Engineer: How does a small protein grip a surface where acidic side chains, which prefer water, surround a modest hydrophobic patch? That is the problem on the archaeal molybdopterin synthase sulfur carrier subunit.

Target: MLVVFRAYGPVRDAVGAKTVERELPPDATLEDLLAELLAEHPDLADLLYADGDLGDAVSLTVDGVSVSRLDGLETTLSPGDEVRAAPPIHGG

Starting minibinder: PPEEGLSKRERKKLRRKRRREARRAKMFAINVEKIRASGGDEEIIEKYARFHKKLGSVTDKIPLEKVVEMVLAQ

Predicted starting complex, target first:
């Protein structure tokens, strides 16, 4: 299945592109996507992770829904899903 | 009493979390032994351990040879 990763700010700098497409097995999770991206772009490790889990330096969404409201790293992806990585927005 | 203040749904989520943690610990031990079997020394094992602590279970989804390359490049 094809999924889209959209990168903003420091994540975009680390990946070298705003949009990256990845072919994943059926029923792949967010963690499966991130494993591929980390293998290609090791600099993402400190941007995305802290203490064995997703950190708070970057906000991740799947189709506009924060992964913290989903199953985090175990969130199952669907064909055509858009995963966004952006600096957190402080909305007050 | 066995009341933990958790609903049935919350208990299911906690059991899933505990299973994930157990699998991570087993994979860590397996991968450390693979590194030793390939001639890795304690410096490589220490670097792998720090990498695994930072990234957690995602480390187990990256080929071990690639992870070793990543930690040696640091």
């Amino acid at each position: 299945m094809l999924v889209v990763f959209r990168a903003y700010g420091p994540v975009r700098d680390a990946v070298g592109a705003k949009t990256v497409e990845r072919e994943l097995p059926p029923d792949a999770t967010l963690e499966d996507l991130l494993a591929e991206l980390l293998a290609e772009h090791p600099d993402l490790a400190d941007l995305l992770y802290a203490d064995g889990d997703l950190g708070d330096a970057v906000s991740l969404t799947v189709d506009g829904v924060s992964v913290s409201r989903l199953d985090g790293l175990e969130t199952t992806l669907s064909p055509g899903d858009e995963v966004r990585a952006a600096p957190p927005i402080h909305g007050g | 009493p066995p009341e933990e203040g958790l609903s049935k749904r919350e208990r299911k989520k906690l059991r899933r979390k505990r299973r994930r943690e157990a699998r991570r610990a087993k994979m860590f031990a397996i991968n450390v032994e693979k590194i030793r079997a390939s001639g890795g020394d304690e410096e490589i094992i220490e670097k792998y351990a720090r990498f695994h602590k930072k990234l957690g279970s995602v480390t187990d989804k990256i080929p071990l040879e690639k992870v070793v390359e990543m930690v040696l490049a640091q």

Analyst: Every structure and binding effect here is a computed prediction, not a laboratory measurement.

Engineer: Binder Lys54 and Lys61 form salt bridges with target Asp46 and Asp32, and binder Lys66 rests against target Ala39. Before I order p.Lys54Met, p.Lys61Asn and p.Lys66Arg, do they hurt binding?

Analyst: Yes, predicted binding suffers badly, and no reliable pose emerges. Removing two positive charges that face acidic residues is the likely cause.

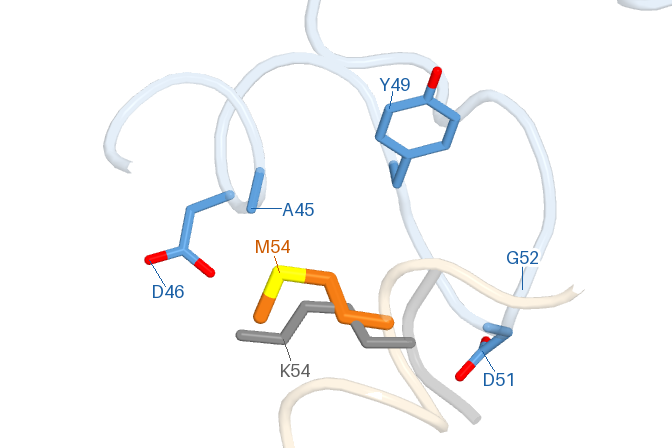
Binder p.Lys54Met near target Asp46 and Gly52, with the old side chain gray, the new orange and target residues blue. Only one of the repeated predictions is pictured each time, with dashes for its possible hydrogen bonds; some don't hold up in repeat predictions, and the text doesn't count them.

Engineer: Binder Arg23 has no steady contact, Gly56 grazes target Gly52, and Lys61 pairs with target Asp32. Any penalty from p.Arg23Met, p.Gly56Asn and p.Lys61Gly?

Analyst: Yes, a large predicted penalty, with the binder's placement uncertain. Gly61 cannot form a salt bridge and may weaken its helix, though its effect isn't isolated.

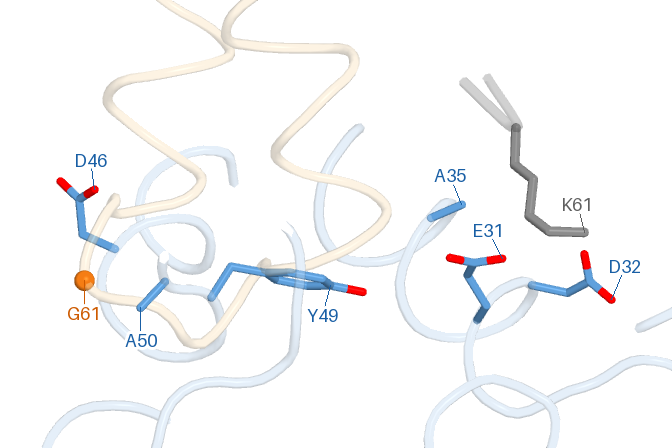
Binder p.Lys61Gly, overlaid on the earlier pose, near target Glu31 and Asp32.

Engineer: Binder Met70 touches target Pro42, while Ala25 and Asp60 lack steady partners. Do p.Ala25Lys, p.Asp60Asn and p.Met70Leu tighten or loosen the modelled complex?

Analyst: They tighten it, making this the best design so far. Leu70 still touches target Pro42, and the others remain unengaged. Extra net positive charge may suit the acidic target, but the contacts don't explain the gain.

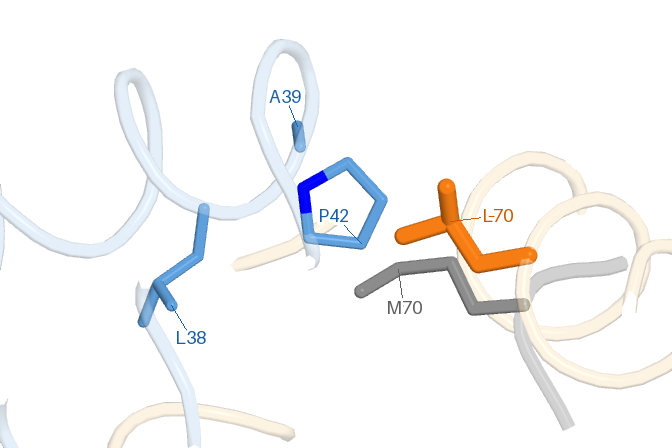
Binder p.Met70Leu beside target Leu38 and Pro42.

Engineer: In that design, His52 and Val71 make no steady contact. Would p.His52Gln and p.Val71Ala, with the reversal p.Leu70Met beside target Pro42, hurt binding?

Analyst: No, they help predicted binding, and this becomes the best design so far. Met70 reaches target Leu38 and Pro42, although binder Leu55 loses target Leu38. Binder Arg9 gains hydrogen bonds to the target backbone at Ser68 and Leu70. These gains may contribute, but no single substitution can be credited.

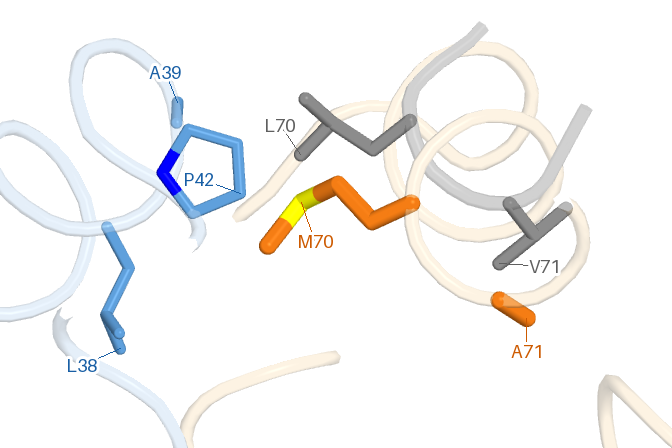
Binder p.Leu70Met and p.Val71Ala with target Leu38 and Pro42.

Engineer: Binder Val58 nestles among target Glu31, Ala35, Leu38 and Tyr49. Any penalty from p.Val58Ala alone?

Analyst: Yes, a large predicted one. Ala58 keeps its backbone hydrogen bond to target Glu31 but no longer reaches target Ala35 or Leu38. Valine's two methyl groups probably fill space on the hydrophobic patch that alanine leaves empty.

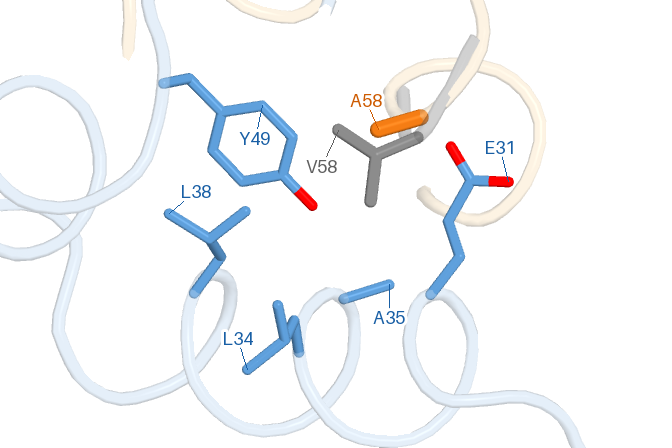
Binder p.Val58Ala among target Glu31, Ala35, Leu38 and Tyr49.

Engineer: Binder Lys54 pairs with target Asp46, which binder Gln74 brushes, and Gly56 skims target Gly52. Do p.Lys54His, p.Gly56Thr and p.Gln74Tyr tighten or loosen the complex?

Analyst: They loosen the modelled complex greatly, leaving no dependable pose. Histidine, shorter and mostly neutral, probably cannot replace lysine's salt bridge, and threonine may strain the loop.

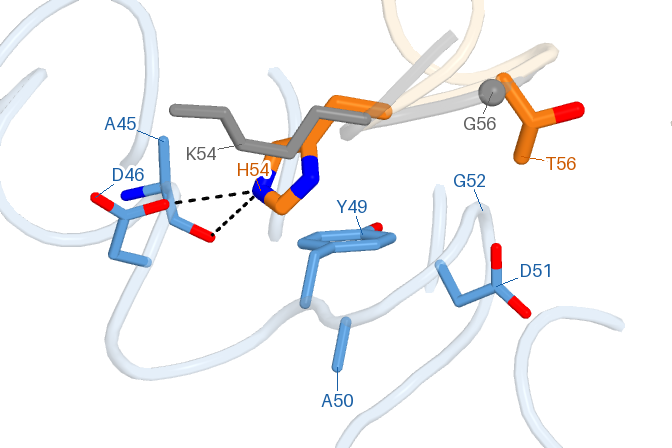
Binder p.Lys54His and p.Gly56Thr near target Asp46 and Gly52.

Engineer: Binder Lys12 pairs with target Asp71, Arg50 has no steady partner, and Leu55 lies against target Ala45 and Tyr49. Before I order p.Lys12Arg, p.Arg50Glu and p.Leu55Ile, do they hurt?

Analyst: Yes, predicted binding suffers. Arg12 and Ile55 keep the same partners, so contacts don't explain it. Glu50 may bring unwelcome negative charge toward an acidic target.

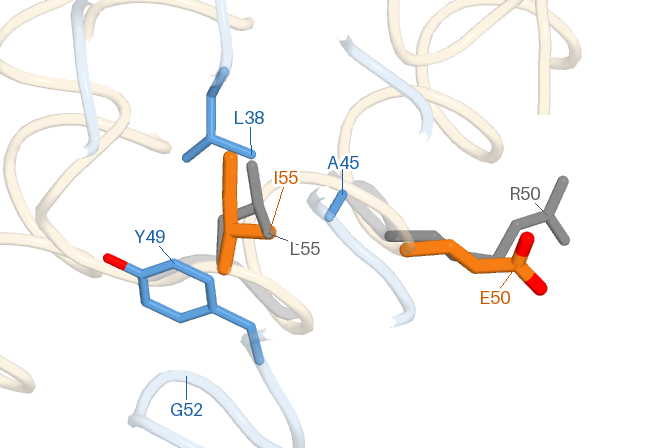
Binder p.Leu55Ile and p.Arg50Glu with target Ala45 and Tyr49.

Engineer: Binder Arg9 hydrogen-bonds to the target backbone, Arg16 bridges target Asp71 and Glu74, and Leu55 meets target Ala45 and Tyr49. Any penalty from p.Arg9Lys, p.Arg16Leu and p.Leu55Phe?

Analyst: Yes, a heavy predicted penalty. Lys9 disengages, and Leu16 touches both acids without salt bridges. Phe55 adds contact with target Asp46, but neighbouring packing is lost. Missing polar bonds and extra bulk could both matter.

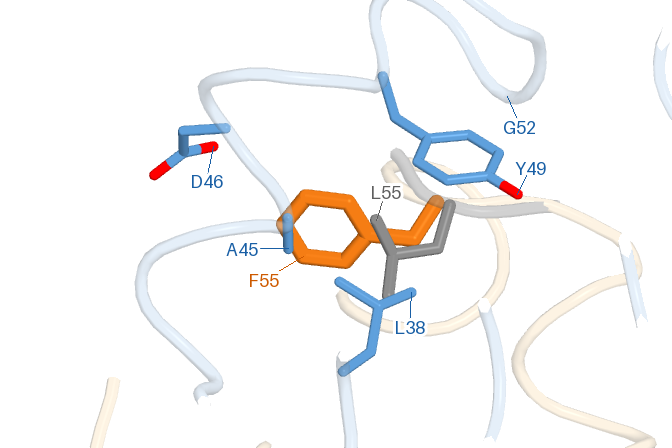
Binder p.Leu55Phe beside target Ala45, Asp46 and Tyr49.

Engineer: Starting from those same Arg9 and Leu55 contacts, with binder Met27 unengaged, do p.Arg9Lys, p.Met27Glu and p.Leu55Tyr tighten or loosen things?

Analyst: The modelled complex loosens sharply, with no trustworthy arrangement. Tyrosine may crowd leucine's site, though losing arginine and adding an acid are also plausible causes.

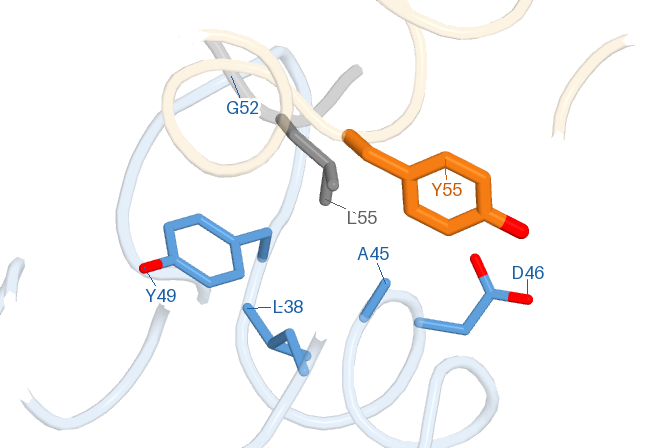
Binder p.Leu55Tyr beside target Ala45 and Tyr49.

Engineer: Binder Arg9 holds the target backbone, Lys66 hydrogen-bonds to target Ala39, and Met70 covers target Leu38 and Pro42. Would ordering p.Arg9Val, p.Lys66Leu and p.Met70Tyr cost me binding?

Analyst: Yes, predicted binding drops. Val9 loses contact, and Leu66 only grazes target Ala39. Tyr70 bonds to that alanine's backbone and keeps target Pro42, but leaves target Leu38. The new bond apparently fails to offset the losses.

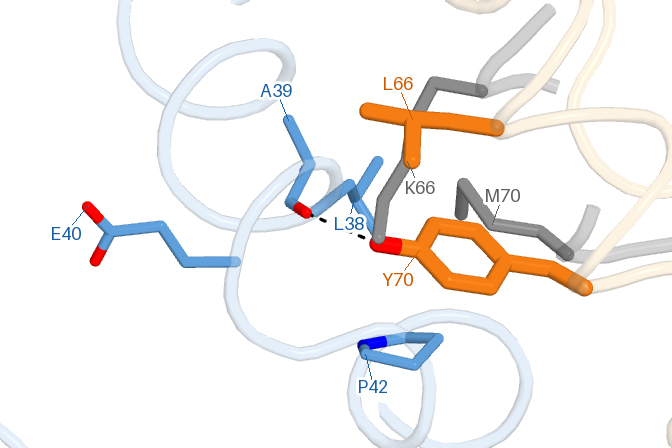
Binder p.Met70Tyr and p.Lys66Leu near target Leu38, Ala39 and Pro42.

Engineer: Binder Ser57 hydrogen-bonds to target Glu31, Arg9 to the target backbone, and Leu55 sits on the hydrophobic patch. Any penalty from p.Arg9Gln, p.Leu55Lys and p.Ser57Asn?

Analyst: Yes, a severe predicted penalty, and no convincing pose. Burying lysine's charge against target Ala45 and Tyr49 is probably costly, and the other substitutions may disrupt hydrogen bonds.

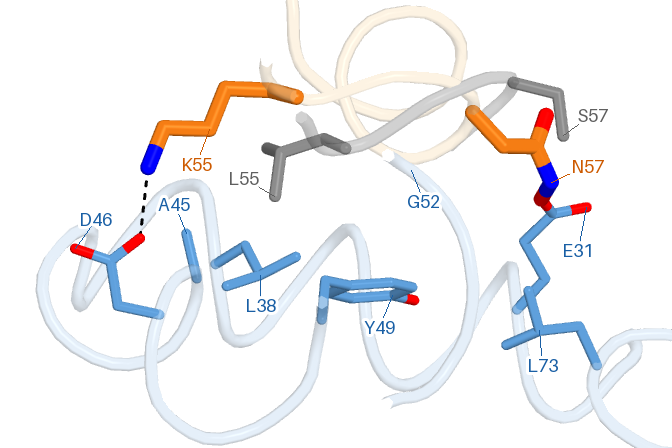
Binder p.Leu55Lys and p.Ser57Asn near target Glu31, Ala45 and Tyr49.

Engineer: Binder Arg20 bridges target Asp53 and Glu74, Phe51 touches target Ala45, and Ser57 bonds to target Glu31. Do p.Arg20Leu, p.Phe51Glu and p.Ser57Met tighten or loosen the modelled complex?

Analyst: They loosen it greatly, leaving the placement unresolved. Each removes chemistry that probably matters: a positive charge, an aromatic surface and a hydroxyl. This trial cannot separate them.

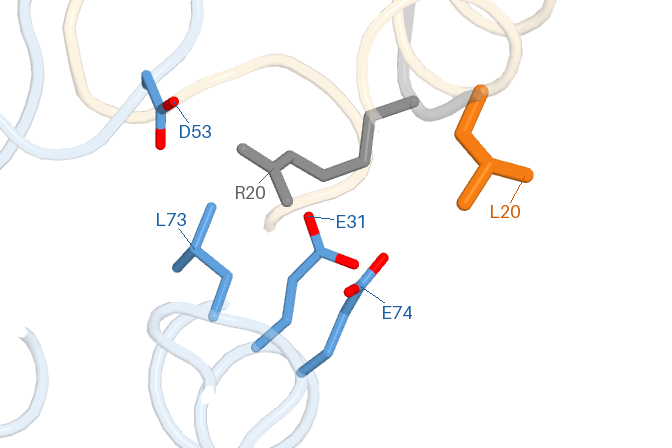
Binder p.Arg20Leu, overlaid on the earlier pose, near target Asp53 and Glu74.

Engineer: Binder Phe28 makes no steady target contact. Before p.Phe28Leu goes on the order sheet, does it hurt?

Analyst: No, it's predicted to be essentially neutral, and isn't carried forward. Leu28 is also away from the target, where another hydrophobic residue seems tolerated.

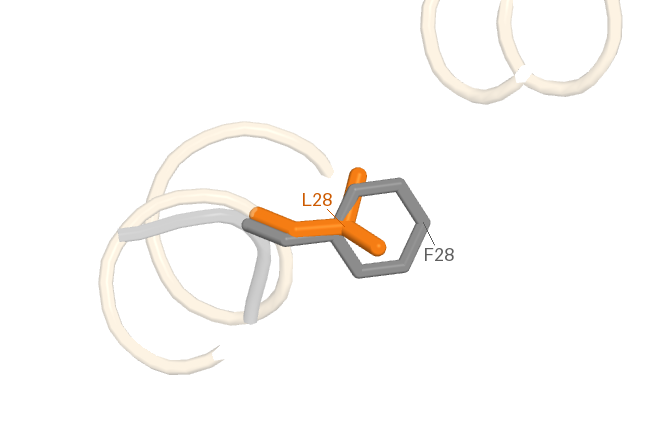
Binder p.Phe28Leu, with no target residue close enough to draw.

Engineer: Binder Lys54, Lys61 and Lys66 still meet target Asp46, Asp32 and Ala39, respectively. Any penalty from p.Lys54Gln, p.Lys61Met and p.Lys66Asp?

Analyst: Yes, a large predicted penalty, without a credible pose. As with the earlier substitutions here, losing both salt bridges is the likely reason, and aspartate may add repulsion.

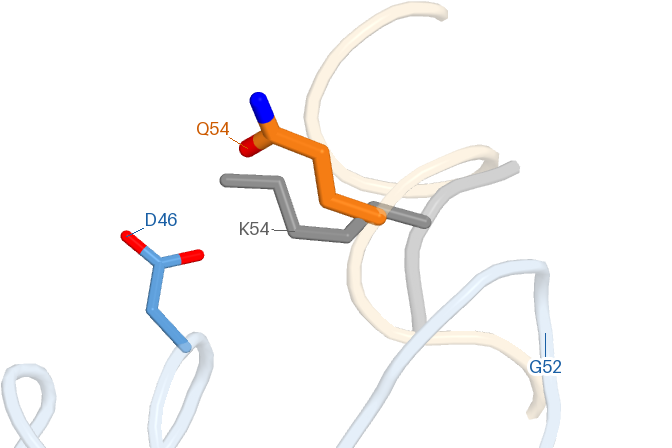
Binder p.Lys54Gln, overlaid on the earlier pose, near target Asp46 and Gly52.

Engineer: Binder Arg9 lies against target Arg69, Gly56 skims target Gly52, and Met70 covers target Leu38 and Pro42. Do p.Arg9Asp, p.Gly56Tyr and p.Met70Phe tighten or loosen the complex?

Analyst: The modelled complex is far looser, and its contacts are uncertain. Charge reversal, a bulky loop residue and a rigid ring replacing flexible methionine could each contribute.

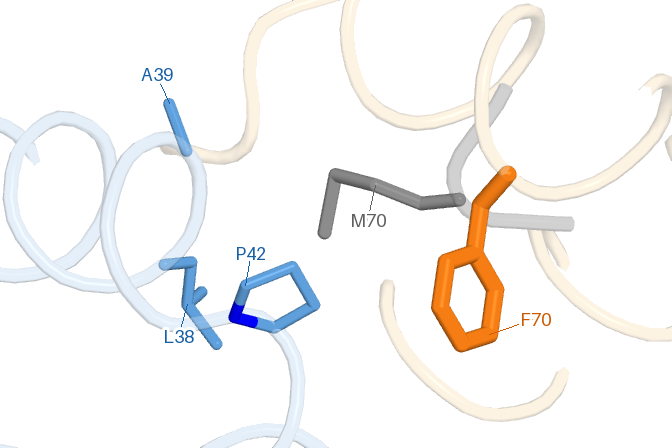
Binder p.Met70Phe, overlaid on the earlier pose, near target Leu38 and Pro42.

Engineer: Binder Asp41 sits in a loop without steady target contact. Does p.Asp41Ser hurt binding?

Analyst: No, predicted binding is about the same, so it isn't kept. Ser41 stays unengaged. Binder Arg9 loses its hydrogen bond to target Leu70, suggesting that bond is dispensable.

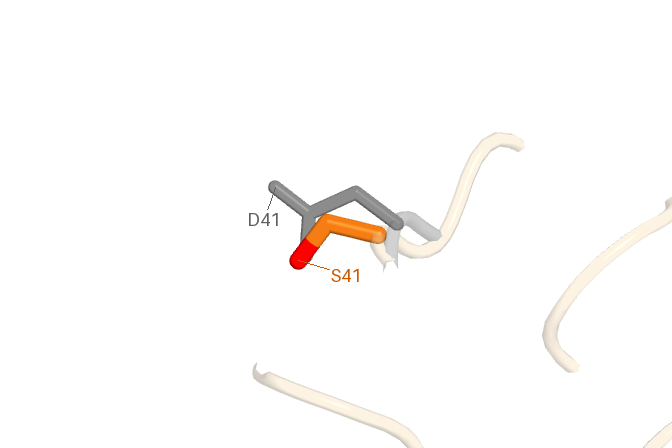
Binder p.Asp41Ser, with no target residue within drawing range.

Engineer: Binder Ala29, in the first helix, also lacks a steady partner. Any penalty from p.Ala29Pro?

Analyst: None; it's a predicted bonus, and is carried forward. Pro29 makes no steady contact, and binder Arg9 again loses its bond to target Leu70, so contacts don't explain the gain. Proline often bends helices and might adjust this one favorably.

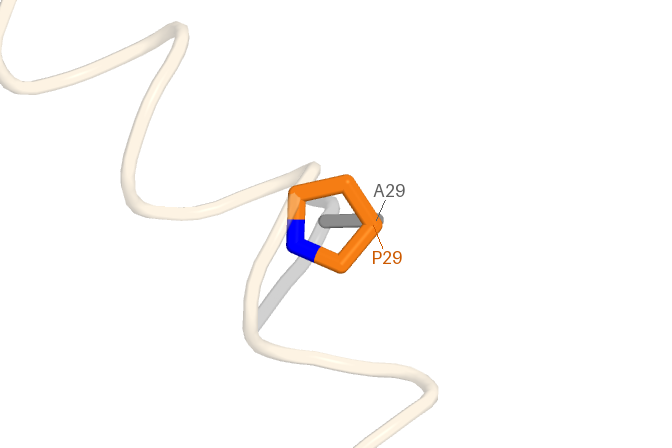
Binder p.Ala29Pro, with no target residue near enough to show.

Engineer: Which design is best overall?

Analyst: The one carrying p.Ala25Lys, p.Ala29Pro, p.His52Gln, p.Asp60Asn and p.Val71Ala. Its predicted binding is far better than the start's, with a confidently modelled interface, although none of these residues steadily touches the target.

Final sequence: PPEEGLSKRERKKLRRKRRREARRKKMFPINVEKIRASGGDEEIIEKYARFQKKLGSVTNKIPLEKVVEMALAQ

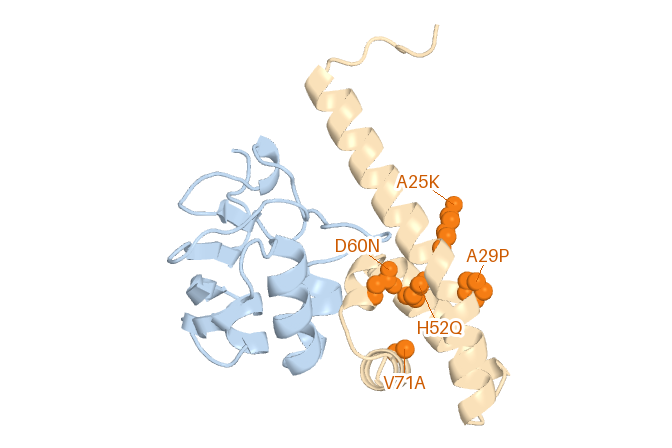
The whole final complex, target pale blue and binder pale orange, with side chains that differ from the start as orange spheres.

Engineer: What does this target want from a binder?

Analyst: The predictions favor a fitted hydrophobic centre with positive charge around it. Binder Val58 has the clearest support, filling space by target Ala35 and Leu38. Binder Leu55 and Met70 extend that packing, and Ser57 offers a hydroxyl to target Glu31. Binder Lys54 and Lys61 pair with target Asp46 and Asp32, while binder Arg16, Arg19, Arg20 and Arg23 gather around target Glu74.

They disfavor shrinking Val58 and, on evidence from combined substitutions only, removing salt bridges, adding acids, replacing Gly56, or putting aromatic or charged side chains at binder position 55. Positions outside the interface deserve attention too, since every retained substitution lies there.